The target was a GatB/YqeY domain-containing protein from Candidatus Magasanikbacteria, possibly a single domain of it.

Target sequence: MNTKEKIEQDAVVALKNKESRLSILRMLKTALQNAIIEKRGKENNPQVELTEEEVLSIIRRQIKQLKDALVDFAKANRTELLEKAQEEIIVLEQYLPAELTVEEVAKLVDEAIKELSATAKDLGKVMGLVMKKAGGRAEGNTVKELVSKKLV

Starting binder sequence: MKEEEKELEEFIKRVKKYNDKYNELEEELEDSNDLDELEEFEKKGFKLFIEIIEYMAKEGNLALRAIALKTAGEIFEDFMEDFEVIAENQ

Predicted starting complex, target first:
């Protein structure tokens, strides 16, 4: 079951149980549906769906908007809005994959170096392949440090 | 400023507007505890669907009509699912 399907199922559960997370899940469903409308229009294809990466990107954008609002709410002493936004961020973060451990990143680096038969001249190529394999679950600086060490 | 790009932008804007209207209606529906209100919300849902069908009937671009039909159908099905959940909780 992909992330979009899980969000949709969770929204139904939240509706049935009158859960407070329903509001942010409905907002997320609206953002996903609006993105689908745009993609189908631009690609001229009624059958196209969002990729998993596109869904995660939308979730990250929503989280960023909420985090930016936290600063404004704190400055304005809007404590209730601040707490609501913090709770909403927690709900949305549950849909994002966990960050890879250093060990997991190191394995991806080893795989990328082997696949490319890489040397020290290939840092950028290795970085690109590792970031692709990580699917956004790894920090670029962490990857760069590990690749640099392993390419000696 | 090509006419095709302007047509696409207007299409996207209109279908997003109908999506937003359904989400507003779903927010109102979720607070309902009364059978009379449920009937009124159901009628509003059908009225919105009729509006997007009327838009599609005027759209001469076959591809855009197909996209609107597919997307509007999905939005309407989602609304009816939510309506059924709320109605069962009465």
């Amino acid at each position: 079951m992909n992330t979009k399907e899980k969000i949709e199922q969770d929204a139904v559960v939240a509706l049935k149980n009158k859960e407070s997370r329903l509001s942010i899940l409905r907002m997320l469903k609206t953002a996903l549906q609006n993105a689908i409308i745009e993609k189908r229009g631009k690609e001229n294809n009624p059958q196209v769906e969002l990729t998993e990466e596109e869904v995660l990107s939308i979730i990250r954008r929503q989280i960023k908007q909420l985090k930016d609002a936290l600063v404004d709410f704190a400055k304005a002493n809007r404590t209730e809005l601040l707490e609501k936004a913090q709770e909403e961020i927690i709900v949305l973060e549950q849909y994002l994959p966990a960050e890879l451990t250093v060990e997991e990143v190191a394995k991806l680096v080893d795989e990328a170096i082997k696949e490319l038969s890489a040397t020290a001249k290939d840092l950028g190529k290795v970085m690109g392949l590792v970031m692709k394999k990580a699917g956004g679950r790894a920090e670029g600086n962490t990857v760069k440090e590990l690749v640099s060490k392993k390419l000696v | 400023m090509k006419e095709e790009e302007k047509e696409l932008e207007e299409f996207i804007k209109r279908v997003k507007k109908y999506n937003d209207k359904y989400n507003e209606l779903e927010e109102e529906l979720e607070d309902s505890n009364d059978l009379d209100e449920l009937e009124e919300f159901e009628k509003k849902g059908f009225k919105l669907f009729i509006e997007i069908i009327e838009y599609m009937a005027k759209e001469g671009n076959l591809a855009l009509r197909a996209i609107a039909l597919k997307t509007a159908g999905e939005i309407f099905e989602d609304f009816m699912e939510d309506f059924e959940v709320i109605a069962e909780n009465q």

All structures and changes in binding described here came from computation, and none was measured.

The first round combined Leu8Arg, in the binder's first helix, with Ala63Lys, in its third. Leu8 had rested against the target's Gly41 and Lys42, while Ala63 only grazed its Asn44. The pair had no appreciable effect on predicted binding, and the starting design remained the parent. Lys63 reached Asn44 more fully, whereas Arg8 drew back from both of leucine's partners, so a small gain may have offset a small loss.

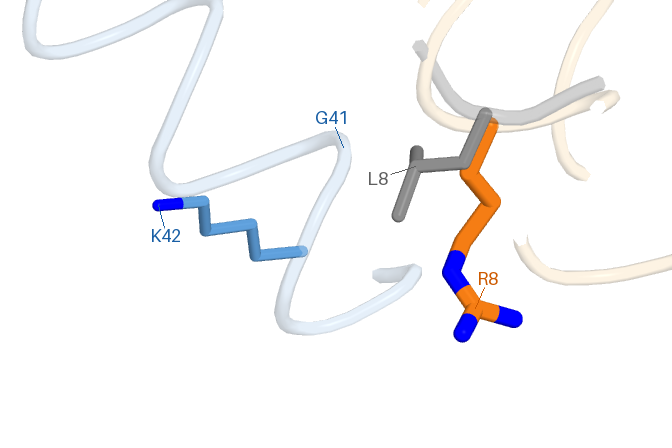
Leu8Arg beside the target's Gly41 and Lys42, with the old side chain in gray, the new one in orange and target residues in blue. Each close-up shows one of several predicted models, with close polar atoms joined by dashes; the discussion ignores those that don't recur across predictions.

Round two introduced Glu26Ile in the first helix and Ala66Tyr in the third, replacing residues that only brushed the target's Arg26 and Pro46, respectively. Predicted binding deteriorated, and the edits were dropped. Tyr66 settled against Pro46 and Ile26 remained peripheral, but the binder's Asn19 lost a hydrogen bond to the target backbone and its Glu30 lost contact with the target's Leu22. The larger ring may have shifted the binder, although removing an acid near Arg26 could also have mattered.

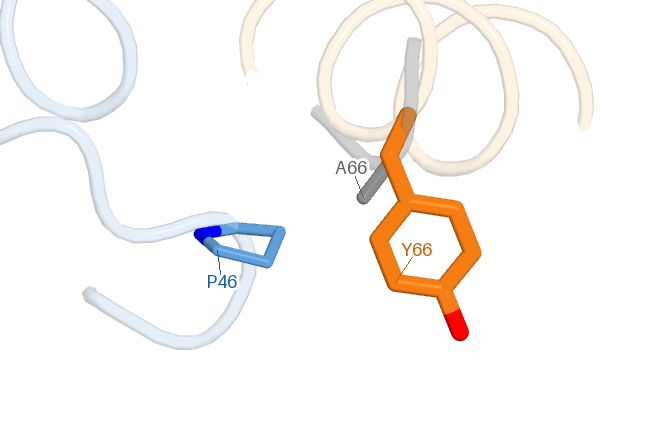
Ala66Tyr beside the target's Pro46.

Round three made Glu30His and Glu74Gly. Glu30, in the first helix, had lain against the target's Leu15 and Leu22 and formed a salt bridge with its Arg26; Glu74, in the third, had bridged to the target's Arg40. These edits reduced predicted binding and were discarded. His30 made only faint contacts and Gly74 no stable ones, so both salt bridges disappeared. Glycine, whose flexibility disfavors helices, may have added a structural cost.

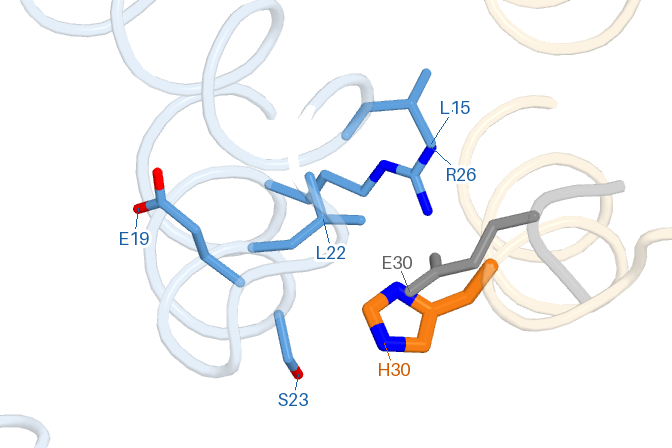
Glu30His with the target's Leu15, Glu19, Leu22, Ser23 and Arg26.

In round four, Lys16Leu accompanied Asp78Trp. The binder's Lys16 had extended from the first helix across the target's Asn34 and Ile37 to a salt bridge with Glu38, while Asp78 had no lasting partner. The combination was predicted to be strongly unfavorable and was rejected. Leu16 retained only Asn34, and Trp78 pressed against the target's Lys29 and Gln33. Losing lysine's reach and charge was a plausible cause, but the bulky tryptophan might equally have disturbed the fit.

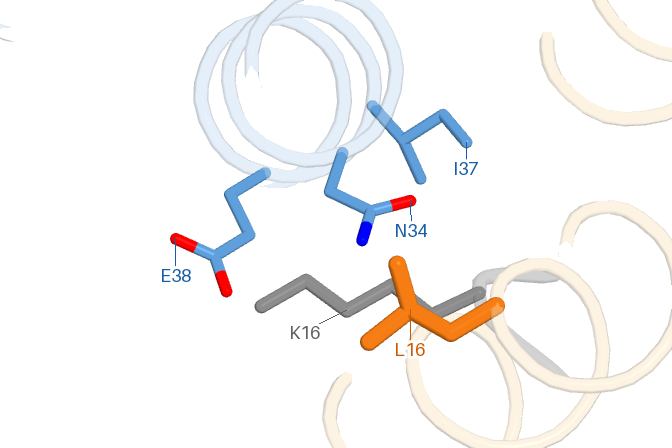
Lys16Leu with the target's Asn34, Ile37 and Glu38.

Round five paired Lys16His with Asn23Glu, further along the same helix. The lysine had supplied the bridge to the target's Glu38, and the asparagine a hydrogen bond to its Thr30. Binding in the model weakened, and the parent was kept. His16 touched Ile37 and hydrogen-bonded to the backbone of Asn34, while Glu23 preserved the Thr30 bond and reached Arg26. The conspicuous loss was the Glu38 bridge, which a shorter, largely neutral histidine would be poorly suited to replace.

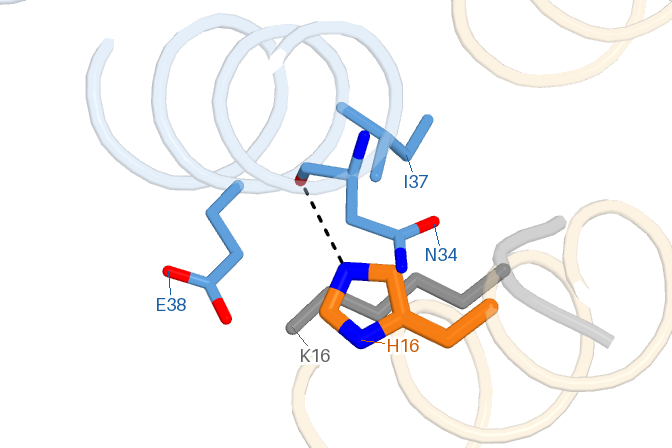
Lys16His with the target's Asn34, Ile37 and Glu38.

Round six tested Glu26Asp and Glu74Asn, shortening one glutamate that skimmed the target's Arg26 and another that paired with its Arg40. Their effect was to reduce predicted binding sharply, and neither was retained. Asp26 gained a salt bridge with Arg26, and Asn74 still hydrogen-bonded to Arg40, though without a charge. This suggested that a neutral hydrogen bond was a poor substitute at position 74, although the contacts did not explain the size of the decline.

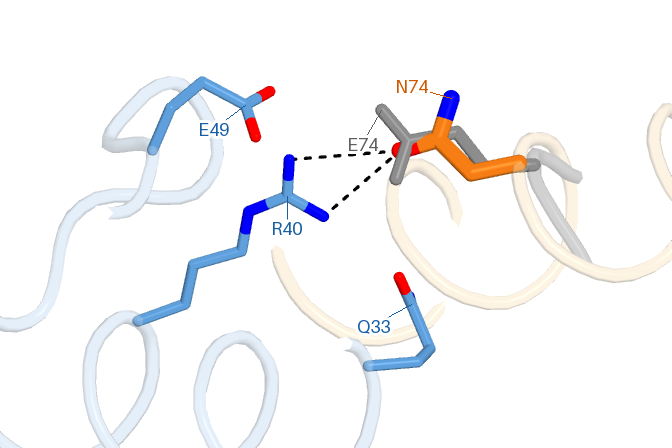
Glu74Asn with the target's Gln33, Arg40 and Glu49.

Round seven placed tryptophans in both contacting helices, through Glu30Trp and Lys70Trp. Glu30 had touched the target's Leu15, Leu22 and Arg26, and Lys70 its Arg40, Pro46 and Gln47. The computed effect was unfavorable, so the parent stood. Trp30 kept both leucines and reached Lys18 but left Arg26, while Trp70 kept the loop residues but left Arg40. The rigid rings apparently could not follow the surface as the flexible side chains had.

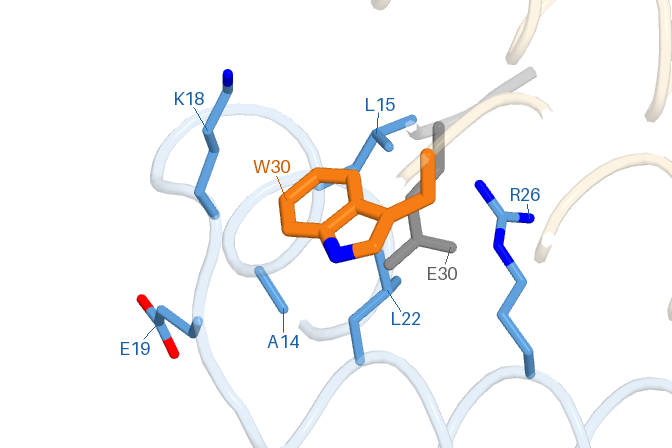
Glu30Trp with the target's Ala14, Leu15, Lys18, Glu19, Leu22 and Arg26.

The edits of round eight were Val15Pro and Ala63Glu. Val15, within the binder's first helix, had leaned on the target's Ile37, and Ala63 lay at the fringe near its Asn44. Predicted binding deteriorated markedly, and both were abandoned. Pro15 still met Ile37 and Glu63 reached Asn44, but the binder's Thr71 lost its hydrogen bond to the target's Arg40. Proline cannot donate a backbone hydrogen bond, so distortion of the helix was the likeliest explanation.

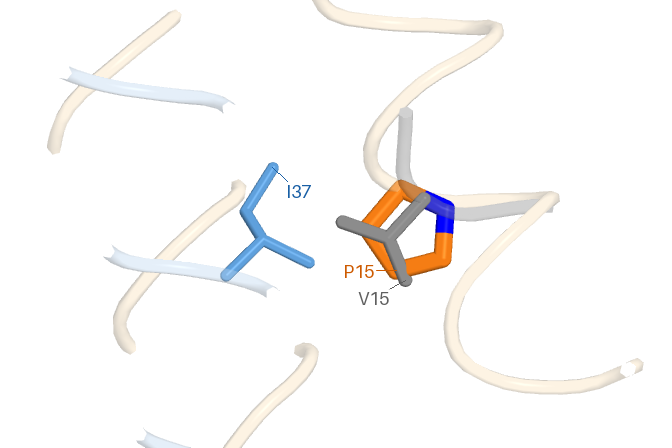
Val15Pro beside the target's Ile37.

Round nine brought Glu30Phe together with Glu81Phe. The former glutamate had spanned the target's Leu15, Leu22 and Arg26; the latter, in the third helix, had scarcely reached its Val12. The edits lowered predicted affinity and were set aside. Phe81 made contact with Val12, while Phe30, like tryptophan before it, exchanged Arg26 for Lys18. The repetition suggested that large rings at position 30 sacrificed a useful contact, though neither was tested alone.

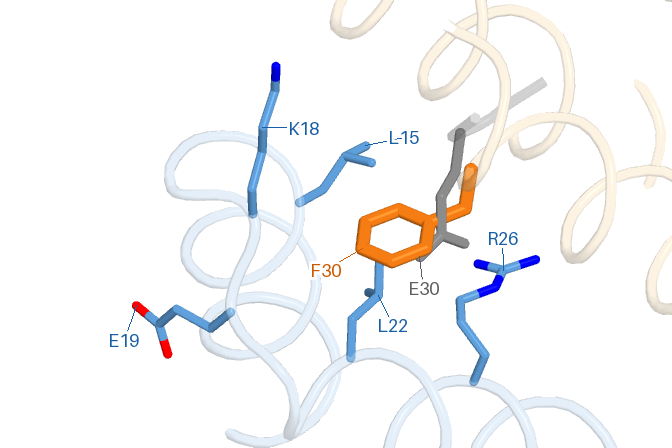
Glu30Phe with the target's Leu15, Lys18, Glu19, Leu22 and Arg26.

Round ten altered the first helix with Asn19Ser and Glu26Gln. Asn19 had touched the target's Gln33 and hydrogen-bonded to its Asn34 and the backbone of Thr30, whereas Glu26 had only tenuous contact with Arg26. The model indicated essentially no effect on binding, and the parent was unchanged. Ser19 lost the hydrogen bonds, and Gln26 stayed marginal. Those bonds may have contributed little, as can happen when polar groups are equally well satisfied by water.

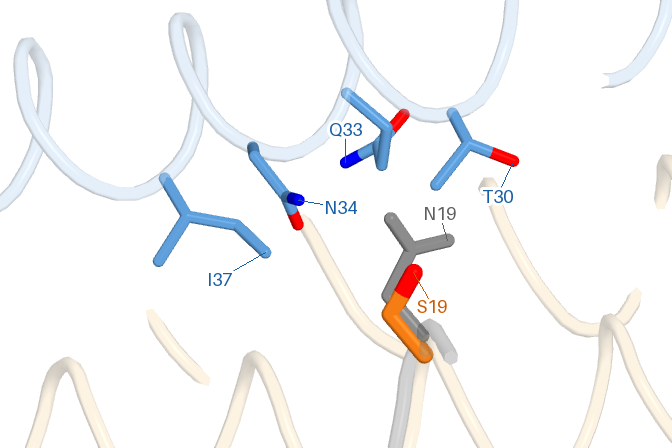
Asn19Ser with the target's Thr30, Gln33, Asn34 and Ile37.

Round eleven combined Leu8Arg with Asn89Leu, near the binder's C-terminus. Leu8 had lain against the target's Gly41 and Lys42, and Asn89 had just brushed its Leu15 and Lys16. Predicted binding improved, and this design became the parent. Arg8 now hydrogen-bonded to the backbone of Gly41, which the binder's Ile12 also reached, while Leu89 remained peripheral. Arginine is well suited to binding exposed carbonyls, but the same edit had brought no gain alongside Ala63Lys, so it could not be given sole credit.

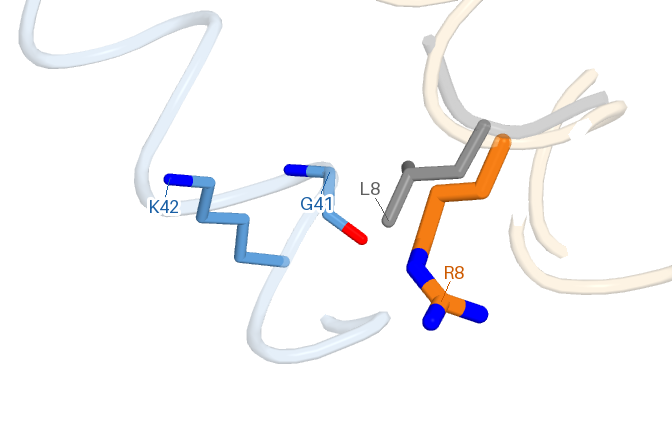
Leu8Arg beside the target's Gly41 and Lys42.

Round twelve applied Asn23Leu and Glu74His to this parent, in which Asn23 hydrogen-bonded to the target's Thr30 and Glu74 paired with its Arg40. The result was a reduction in predicted binding, and the edits were not kept. Leu23 touched Arg26, Met27 and Thr30 without hydrogen bonding, and His74 turned toward Gln33. The binder's Thr71 also released Arg40, suggesting that the glutamate had helped hold that arginine in place.

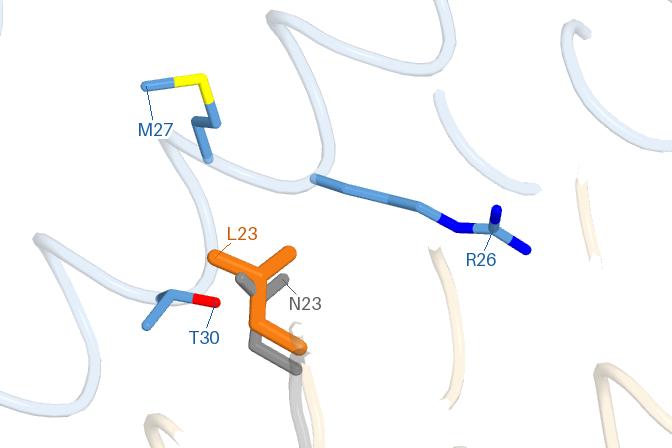
Asn23Leu with the target's Arg26, Met27 and Thr30.

Round thirteen made Lys16Glu and Glu30Asp, at binder positions that had formed salt bridges with the target's Glu38 and Arg26, respectively. The pair was computed to be unfavorable and was discarded. Glu16 kept its contacts with Asn34 and Ile37 but placed a negative charge beside Glu38; Asp30 kept its bridge but fell short of Leu22. Repulsion was a likely contributor, consistent with the earlier declines when Lys16 was replaced.

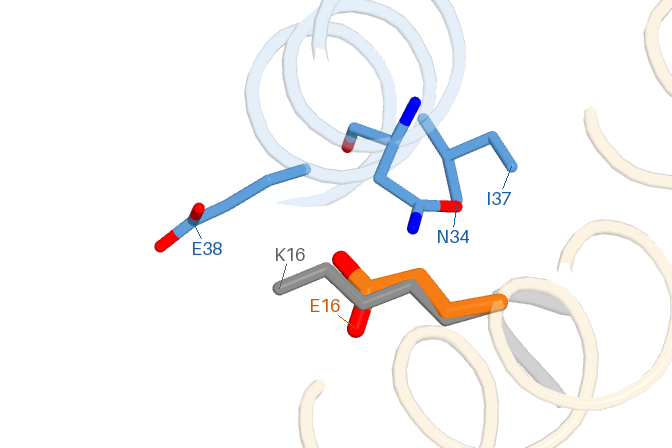
Lys16Glu with the target's Asn34, Ile37 and Glu38.

Round fourteen introduced Glu30Ile and Val85Ile. In the parent, Glu30 touched the target's Leu22 and bridged to its Arg26, while Val85, in the third helix, rested against the target's Leu15 and Lys16. Modelled binding strengthened, and both edits passed into a new parent. Ile30 lay against Leu15 and Arg26, and Ile85 kept valine's partners. The binder's Asn23 also gained hydrogen bonds to Arg26, and its Arg8 bonded to Asn44. The salt bridge from position 30 thus appeared dispensable, perhaps because a compact hydrophobic residue could cover Leu15 without leaving Arg26, although the extra bulk of Ile85 may also have helped.

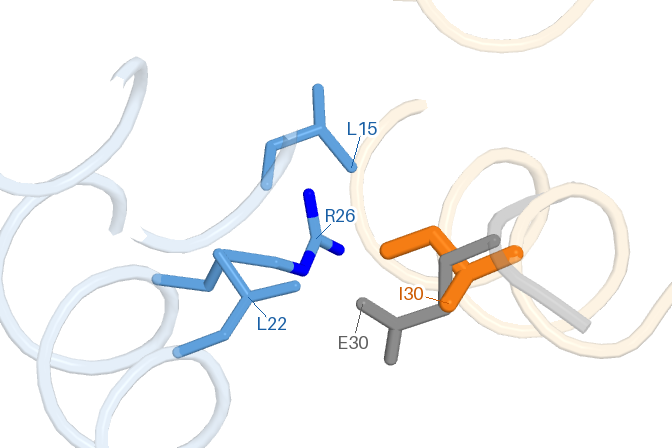
Glu30Ile with the target's Leu15, Leu22 and Arg26.

Round fifteen tested Asn19Leu with Glu81Arg. Asn19 had hydrogen-bonded to the target's Thr30 and Asn34 and touched its Gln33 and Ile37; Glu81 had no persistent contact. The edits left predicted binding about as it was and were not adopted. Leu19 kept only the contacts with Gln33 and Ile37, while Arg81 reached Val12 but approached the like charge of Lys29. As with serine, the asparagine's hydrogen bonds seemed expendable.

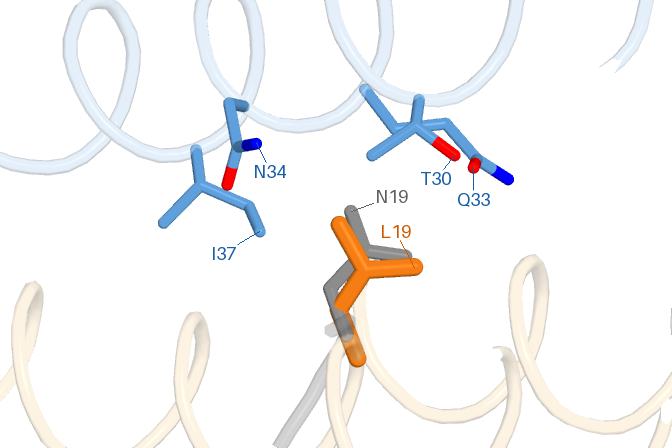
Asn19Leu with the target's Thr30, Gln33, Asn34 and Ile37.

Round sixteen combined Asn23Asp with Glu74His. Asn23 had hydrogen-bonded to the target's Arg26 and Thr30, and Glu74 had bridged to its Arg40. The prediction was unfavorable, and the parent was retained. Asp23 preserved the Thr30 bond and formed a salt bridge with Arg26, but His74 only grazed Gln33, and the binder's Thr71 again lost Arg40. Since position 23 kept its partners, the loss at position 74 was the more probable cause.

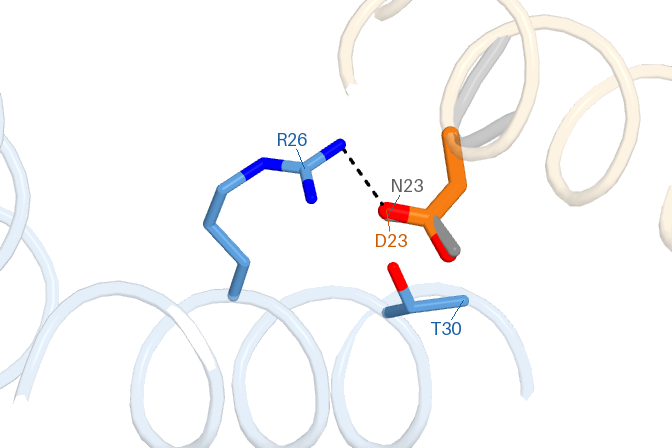
Asn23Asp with the target's Arg26 and Thr30.

The best design was therefore that of round fourteen, carrying Leu8Arg, Glu30Ile, Val85Ile and Asn89Leu. It had a confidently modelled interface and was predicted to bind better than the starting design.

Final binder sequence: MKEEEKEREEFIKRVKKYNDKYNELEEELIDSNDLDELEEFEKKGFKLFIEIIEYMAKEGNLALRAIALKTAGEIFEDFMEDFEIIAELQ

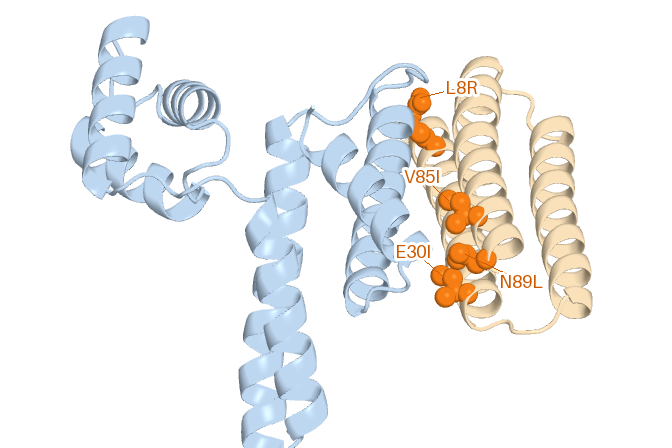
The final complex, with the target in pale blue, the binder in pale orange and side chains that differ from the start as orange spheres.

Taken together, the predictions favored a binder that met the target's charged residues with long, complementary side chains: lysine at position 16 for Glu38, and glutamate at position 74 for Arg40, supported by Thr71. Every design that replaced either charged residue fared worse, although each carried a second edit. Moderately sized hydrophobic residues were favored elsewhere, with the binder's Ile30, Ile85 and Ile86 around the target's Leu15, and its Val15 beside Ile37. The best design also used Asn23 to hydrogen-bond with the target's Arg26 and Thr30, and Arg8 to reach the Gly41 backbone and Asn44, whereas position 19 tolerated serine or leucine. The predictions argued against proline within the first helix, an acid facing Glu38, and aromatic residues at position 30. Large rings at binder positions 66, 70, 78 and 81 also appeared only in designs predicted to bind less well, despite the contacts they made.